Student: The target is a type I site-specific deoxyribonuclease from Pseudomonadota: MLNENDIEQLTLQRLQSLGWEYRYGKDLPVHEGKFARGDLSGVVFVEQLREAVRKLNPQLPESAVDSVVKSATKSDIGDLVVRNQAFYKLLRDGVRVEYQAPNSHGQNEQKIEMVRLVDFEHWENNRFVAVNQLEIRSRKGGKRIPDIIGFVNGLPLVVFELKNPLRESADLLQAFNQFETYKDEIAELFVYNQALIISDGIAARLGSLSADFQRFTPWKVVDEKNKSARLYFDDELQSLLNGLLKPEDLLDYIRYFVLFERDSVGKTIKKSRRTINITA

The starting design is an 89-residue minibinder: EIVTVTLKVQANETDEAVVTIRIDGDEVELSAENGELSDIEVERIEAYEATVFRVAFNVEVGGKTFRVFMLIKIRDDGSVRVYVQQRQL

The two are predicted to dock like this:
Amino acid sequence: MLNENDIEQLTLQRLQSLGWEYRYGKDLPVHEGKFARGDLSGVVFVEQLREAVRKLNPQLPESAVDSVVKSATKSDIGDLVVRNQAFYKLLRDGVRVEYQAPNSHGQNEQKIEMVRLVDFEHWENNRFVAVNQLEIRSRKGGKRIPDIIGFVNGLPLVVFELKNPLRESADLLQAFNQFETYKDEIAELFVYNQALIISDGIAARLGSLSADFQRFTPWKVVDEKNKSARLYFDDELQSLLNGLLKPEDLLDYIRYFVLFERDSVGKTIKKSRRTINITA
Amino acid sequence: EIVTVTLKVQANETDEAVVTIRIDGDEVELSAENGELSDIEVERIEAYEATVFRVAFNVEVGGKTFRVFMLIKIRDDGSVRVYVQQRQL
């Protein structure tokens, strides 16, 4: 028997099998604990981000950890895509911080470092948490509840919108339009976004924050041990979950693919000969 | 070391192209069976204990055109991981 929850639960079960921790969003205290967001408008699990920054950058004093967290989560006014691009640079390249620390002689000296929010080289050093049914205050009043949010080190990098195929009006365009509504009403969530996923349980598509509906497309990954790989497109939802949402794959997507897909779609950066080498 | 990636792009139940990407050091060669390639983009990136190739191309098959985006990660230990996204134009 299929109902509104069937696709959501299948997705959550697959994410857990891939190594994601699961939490039910409506059970999470907003103001206290490891899943606190400050208030219903907050979208970052700030204590988890702080813990990750501390773990990944053990040389930092607590004041520097606090400064990095504040820089990474500050609320700006401006165009959502521009804000998202600014955050992407912090995510990929690190946050610049200045702080005082003792040198080898015990004297304080000023240090300047690029501080990591995510370990892109050793994915297991990060915390991956899938949260369904998280209530977020709408700027128009009331609440919006994205189906699933994928958090990495407390940062909401992935958002799912899932349609139940048993409803007559369910289709991928409606899921896409729901994201457009969310970008208006709970825009802060999308400042951090690196992947938007729409699915009706049969089709599954991946898009960037600025993508129109036609740029939401399937995604697949294959791992080969012998320097030879074969790829086939068959099951869109399972291929997307197994190929994008495995932790190592998600980090590779963010680090290497996000800008490539954006640049290639928006303009031609580089062209190669059809039948020969890319070397100069 | 030569890395060969084969991608099947199906336009329908009977029409499919087979695209082969061959990487030999810093040389990358694309070819296709039952399809026509165009607008090829290739970039090589030095990564942590790996080399990454970003590859994009159009392939025409069965009267349809697809834009394919690939990321091919070749680790220093020789293992290969391939990521693919495609869309119909």

How does it sit?

Tutor: Binder strands 1 and 8 pair backbone to backbone with a target loop spanning K220 to L231. Strands 6 and 7 lie against the target's helical Y256, F257 and F260, with salt bridges nearby. All structures and binding effects here come from computation, not measurement.

Student: On binder strand 8, R87 rests against target R215 and T217. Briefly, what does R87Y do to binding?

Tutor: It greatly improves predicted binding. The pose shifts and Y87 lies against target R215, so the gain may come from removing a positive charge beside another. This mutant becomes the parent sequence, the baseline for further edits.

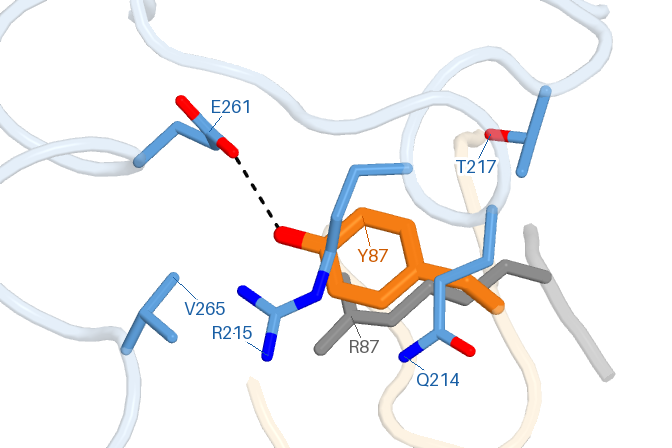
R87Y is shown near target R215 and T217, with the old side chain gray, the new one orange and target residues blue. Here and below, any dashes link polar atoms that lie close in one sampled model; only those that persist from model to model count as bonds in the text.

Student: Binder E27, on strand 3, has no steady target contact. Is E27N likely to hurt the interaction?

Tutor: Yes, it is predicted to. N27 grazes target N277, and binder Q85 loses a hydrogen bond to the target's T217 backbone as the pose shifts. The local contact offers little explanation. The parent sequence stays.

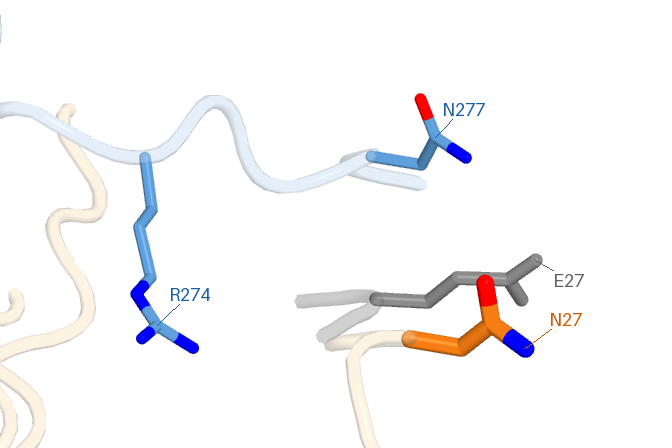
E27N is shown with target R274 and N277.

Student: Binder Y83, on strand 8, touches target W219 and V221 and hydrogen-bonds to D249. Will the target be bound less tightly after E27N and Y83M together?

Tutor: No, more tightly, by prediction. In a shifted pose, N27 again grazes target N277, while M83 nestles among target W219, D249, Y253 and F257. Since E27N alone hurts, Y83M earns the credit, probably because flexible methionine fits this aromatic pocket better. Both edits enter the parent sequence.

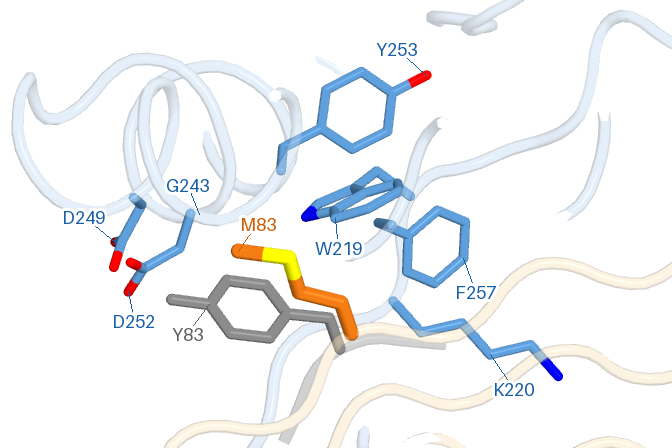
Y83M is shown among target W219, D249, Y253 and F257.

Student: Binder E29, on strand 3, just brushes target N277 and T279. Is the E29S mutant's binding stronger or weaker?

Tutor: Neither; it is predicted to be about equal. S29 still skims target T279, suggesting a peripheral position. The edit is not kept.

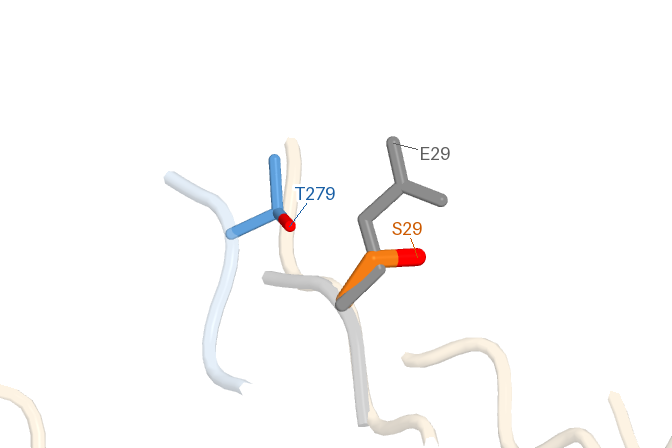
E29S is shown with target T279.

Student: Binder K73, on strand 7, forms salt bridges with target E248 and D252, and binder Q86, on strand 8, hydrogen-bonds to target K220. How does K73R with Q86W look?

Tutor: Poor; modelled binding deteriorates sharply. R73 bridges target D249 and D252, and W86 meets target P218, L231 and F233. The pose shifts and binder M83 leaves target Y253, so the larger side chains may disturb the fit. Neither edit can be blamed alone, and neither is kept.

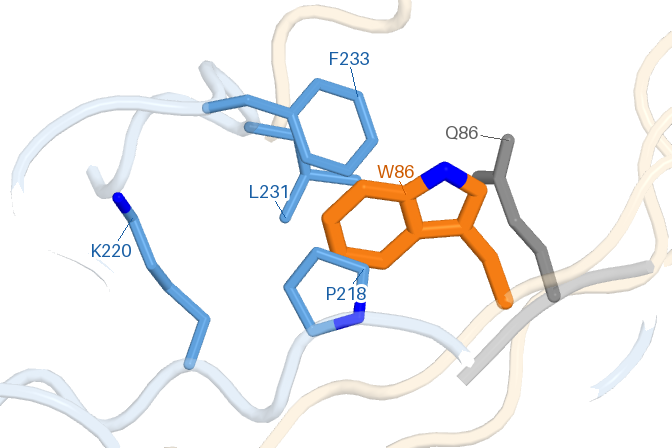
Q86W is shown with target P218, K220, L231 and F233.

Student: Binder V5, on strand 1, grazes target A229, and binder V82, on strand 8, sits against target V222. In brief, V5E plus V82A and binding?

Tutor: They severely impair it in the prediction. E5 brushes target V222 and K227, and A82 still meets V222, but binder T4 loses its backbone pairing with target A229. Added charge, reduced bulk or both may unsettle the strands along this loop. Both edits are dropped.

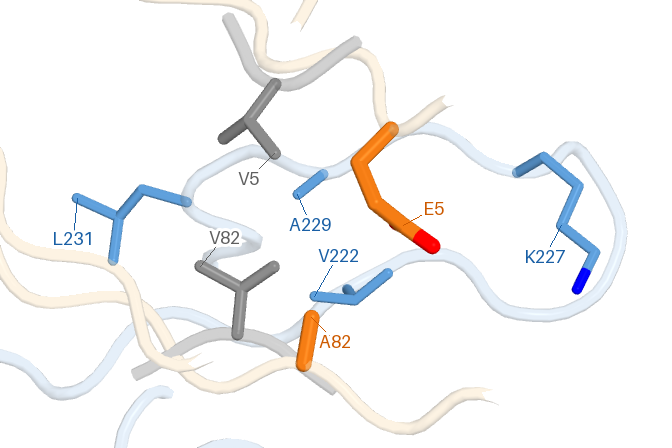
V5E and V82A are shown with target V222, K227, A229 and L231.

Student: Binder Y48, in a loop, leans on target E121 and H122, and binder V52, on strand 6, on target Y256. Is Y48E with V52I likely to hurt?

Tutor: Yes, the pair is expected to hurt binding. I52 keeps the contact with target Y256. E48 hydrogen-bonds to target H122 but puts a negative charge near E121. Repulsion and the lost ring are plausible causes, though V52I may contribute. The parent sequence stands.

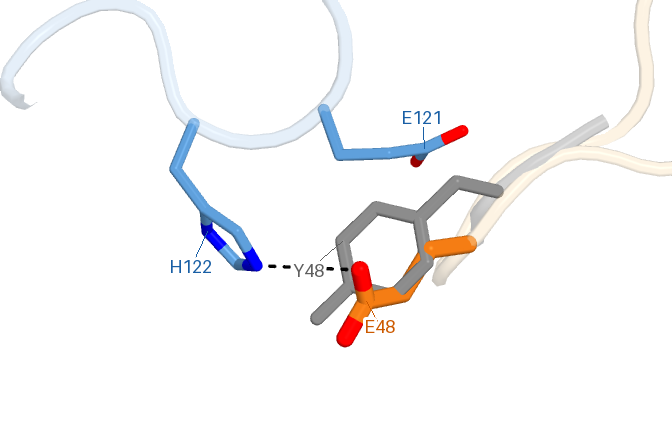
Y48E is shown with target E121 and H122.

Student: Binder N27 lightly touches target N277, as binder E43, on strand 5, does target K270. Will the target be held less tightly after N27I and E43L?

Tutor: Yes, far less tightly, the prediction says. No reliable arrangement of the complex emerges, and such faint original contacts don't explain why. Neither edit is carried forward.

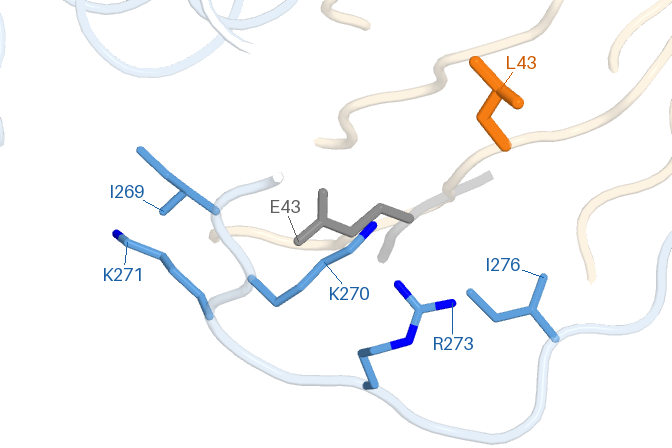
E43L is laid onto the parent's pose, near target K270, K271 and R273.

Student: Binder R54, on strand 6, bonds to the target's Y256 backbone, lies against F260 and pairs with D263. Binder K73 bridges target E248 and D252. Pick the word for binding with R54V and K73Y: stronger or weaker?

Tutor: Weaker, by a large predicted margin, and the binder cannot be placed with confidence. Removing two positive charges that face acidic residues is a likely cause, though their shares are unknown. The parent sequence keeps R54 and K73.

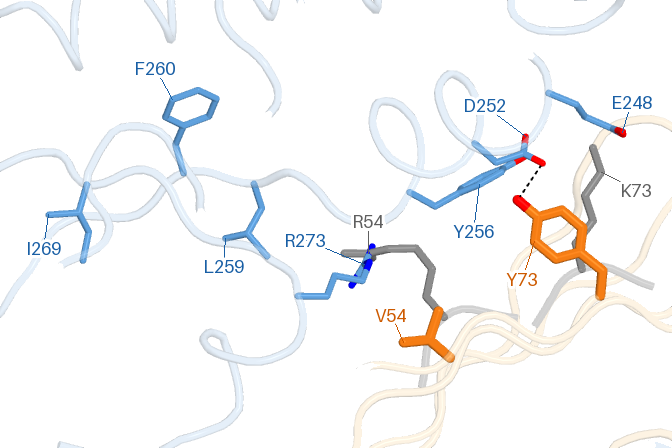
R54V and K73Y are shown with target E248, D252, Y256 and F260.

Student: Binder Q85, on strand 8, hydrogen-bonds to target T217 and the L206 backbone, and touches F257. How does Q85W look for binding?

Tutor: Very poor; computed binding falls steeply. W85 still bonds to target T217 and contacts W219, F257 and E261, but the binder shifts, losing contacts with target A229 and L231. The rigid ring may be too bulky here, and the edit is dropped.

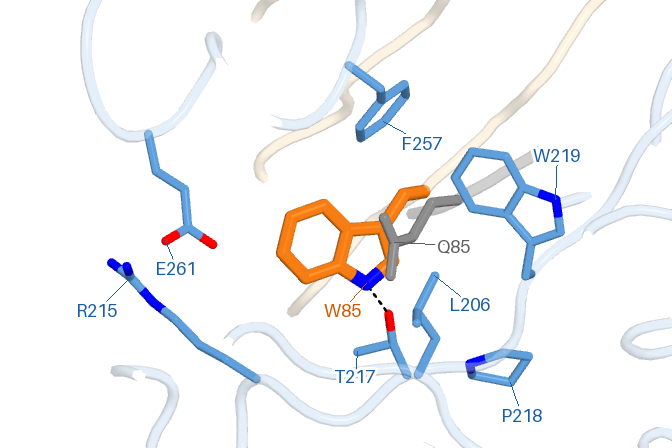
Q85W is shown with target T217, W219, F257 and E261.

Student: Binder L71, on strand 7, presses against target Y256 and F257. Briefly, L71A and binding?

Tutor: It greatly impairs predicted binding. A71 retains only target F257, and binder R54, A56 and F69 all come away from target F260. Leucine's bulk probably seats the sheet on this aromatic patch, and it stays.

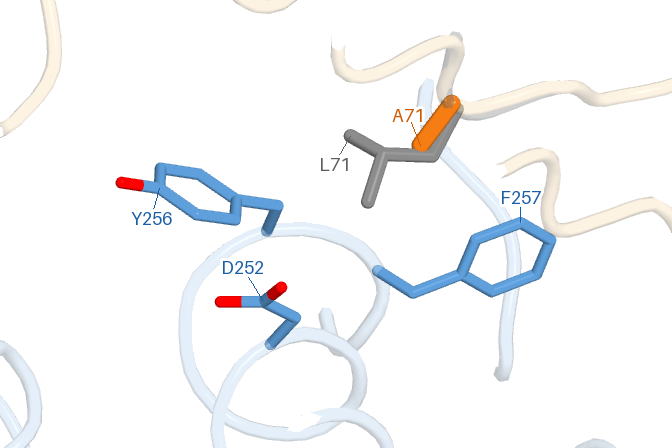
L71A is shown with target D252, Y256 and F257.

Student: Back to binder Q85, beside target L206, T217 and F257. Is Q85R likely to hurt the interaction?

Tutor: No, it is actually predicted to help. R85 keeps those partners, adding a salt bridge with target E261 and a hydrogen bond to the T217 backbone. Binder Y87 also gains a bond to target E261. A long, flexible, positive side chain seems to suit this site. This mutant becomes the parent sequence.

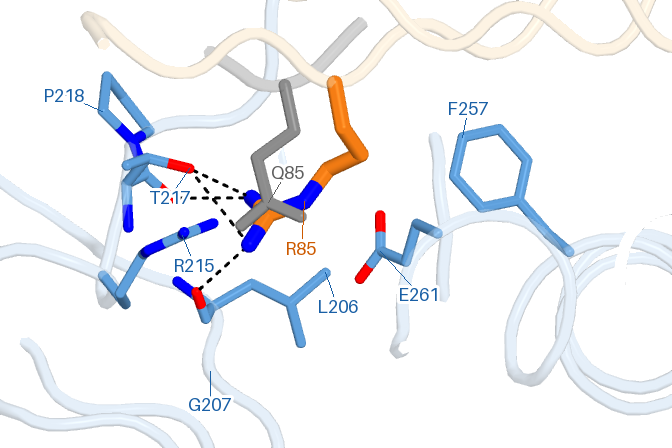
Q85R is shown with target L206, T217, F257 and E261.

Student: With binder R85 engaging target L206, T217, F257 and E261, will the target be bound less tightly after R85T?

Tutor: Yes, less tightly, as modelled. T85 bonds to target T217 and the P218 backbone and touches W219 and F257, but appears too short to reach L206 and has no charge to offer E261. R85 stays.

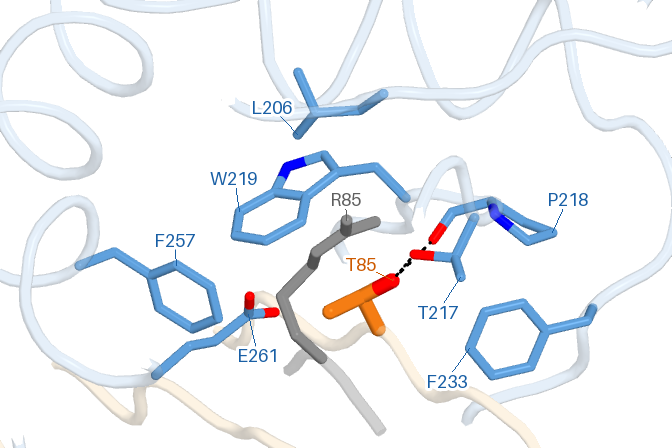
R85T is shown with target T217, P218, W219 and E261.

Student: Binder L7, on strand 1, now rests on target K220. Stronger or weaker with L7I?

Tutor: Weaker, in the prediction. I7 meets target L231 instead, and binder K8 loses its backbone hydrogen bond to target K220. Branching closer to the backbone may nudge the strand out of place. The parent sequence keeps L7.

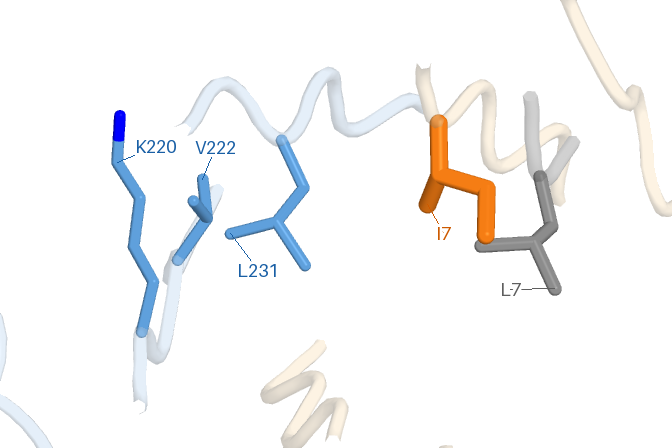
L7I is shown with target K220, V222 and L231.

Student: Binder Y48 lies against target E121 and H122, now with a hydrogen bond to H122. How does Y48Q look?

Tutor: Poor; predicted binding deteriorates greatly. Q48 scarcely reaches either residue, and the edit is dropped. Since neutral glutamine also fares badly, losing the ring probably matters here regardless of charge.

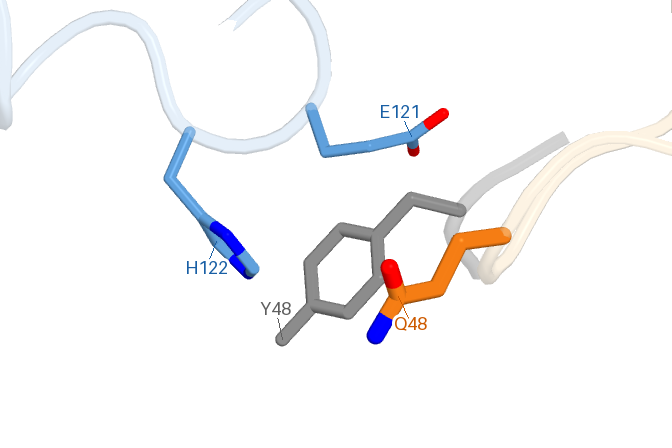
Y48Q is shown with target E121 and H122.

Student: Which design comes out best overall?

Tutor: The one carrying E27N, Y83M, Q85R and R87Y, predicted to bind far better than the start, with a confidently modelled interface: EIVTVTLKVQANETDEAVVTIRIDGDNVELSAENGELSDIEVERIEAYEATVFRVAFNVEVGGKTFRVFMLIKIRDDGSVRVMVRQYQL

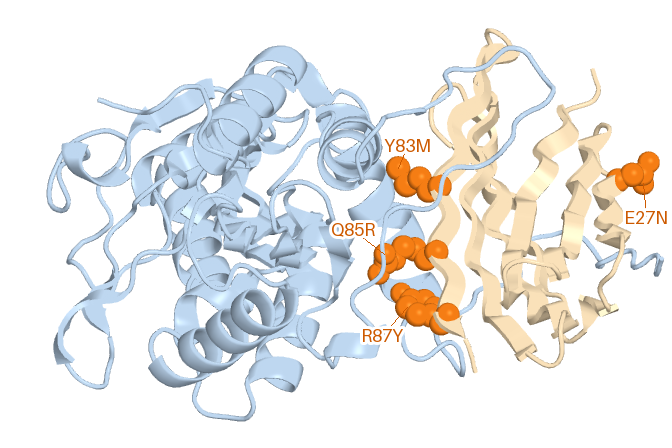
The whole final complex is shown with the target pale blue, the binder pale orange and side chains that differ from the start as orange spheres.

Student: What does this target want from a binder?

Tutor: The predictions favor a hydrophobic center, with binder L71 against target Y256 and F257, and a flexible M83 among target W219, Y253 and F257. Around it they favor positive side chains facing acids: most clearly binder R85 at target E261, and probably binder R54 and K73, whose charges are only removed together. Tyrosine suits binder position 48, against target E121 and H122, and position 87, beside target R215.

They disfavor shrinking binder L71, removing the ring at 48, or placing a short residue or a bulky ring at 85. They also argue against disturbing strands 1 and 8 along the target loop, where even swapping leucine for isoleucine at binder position 7 has a cost.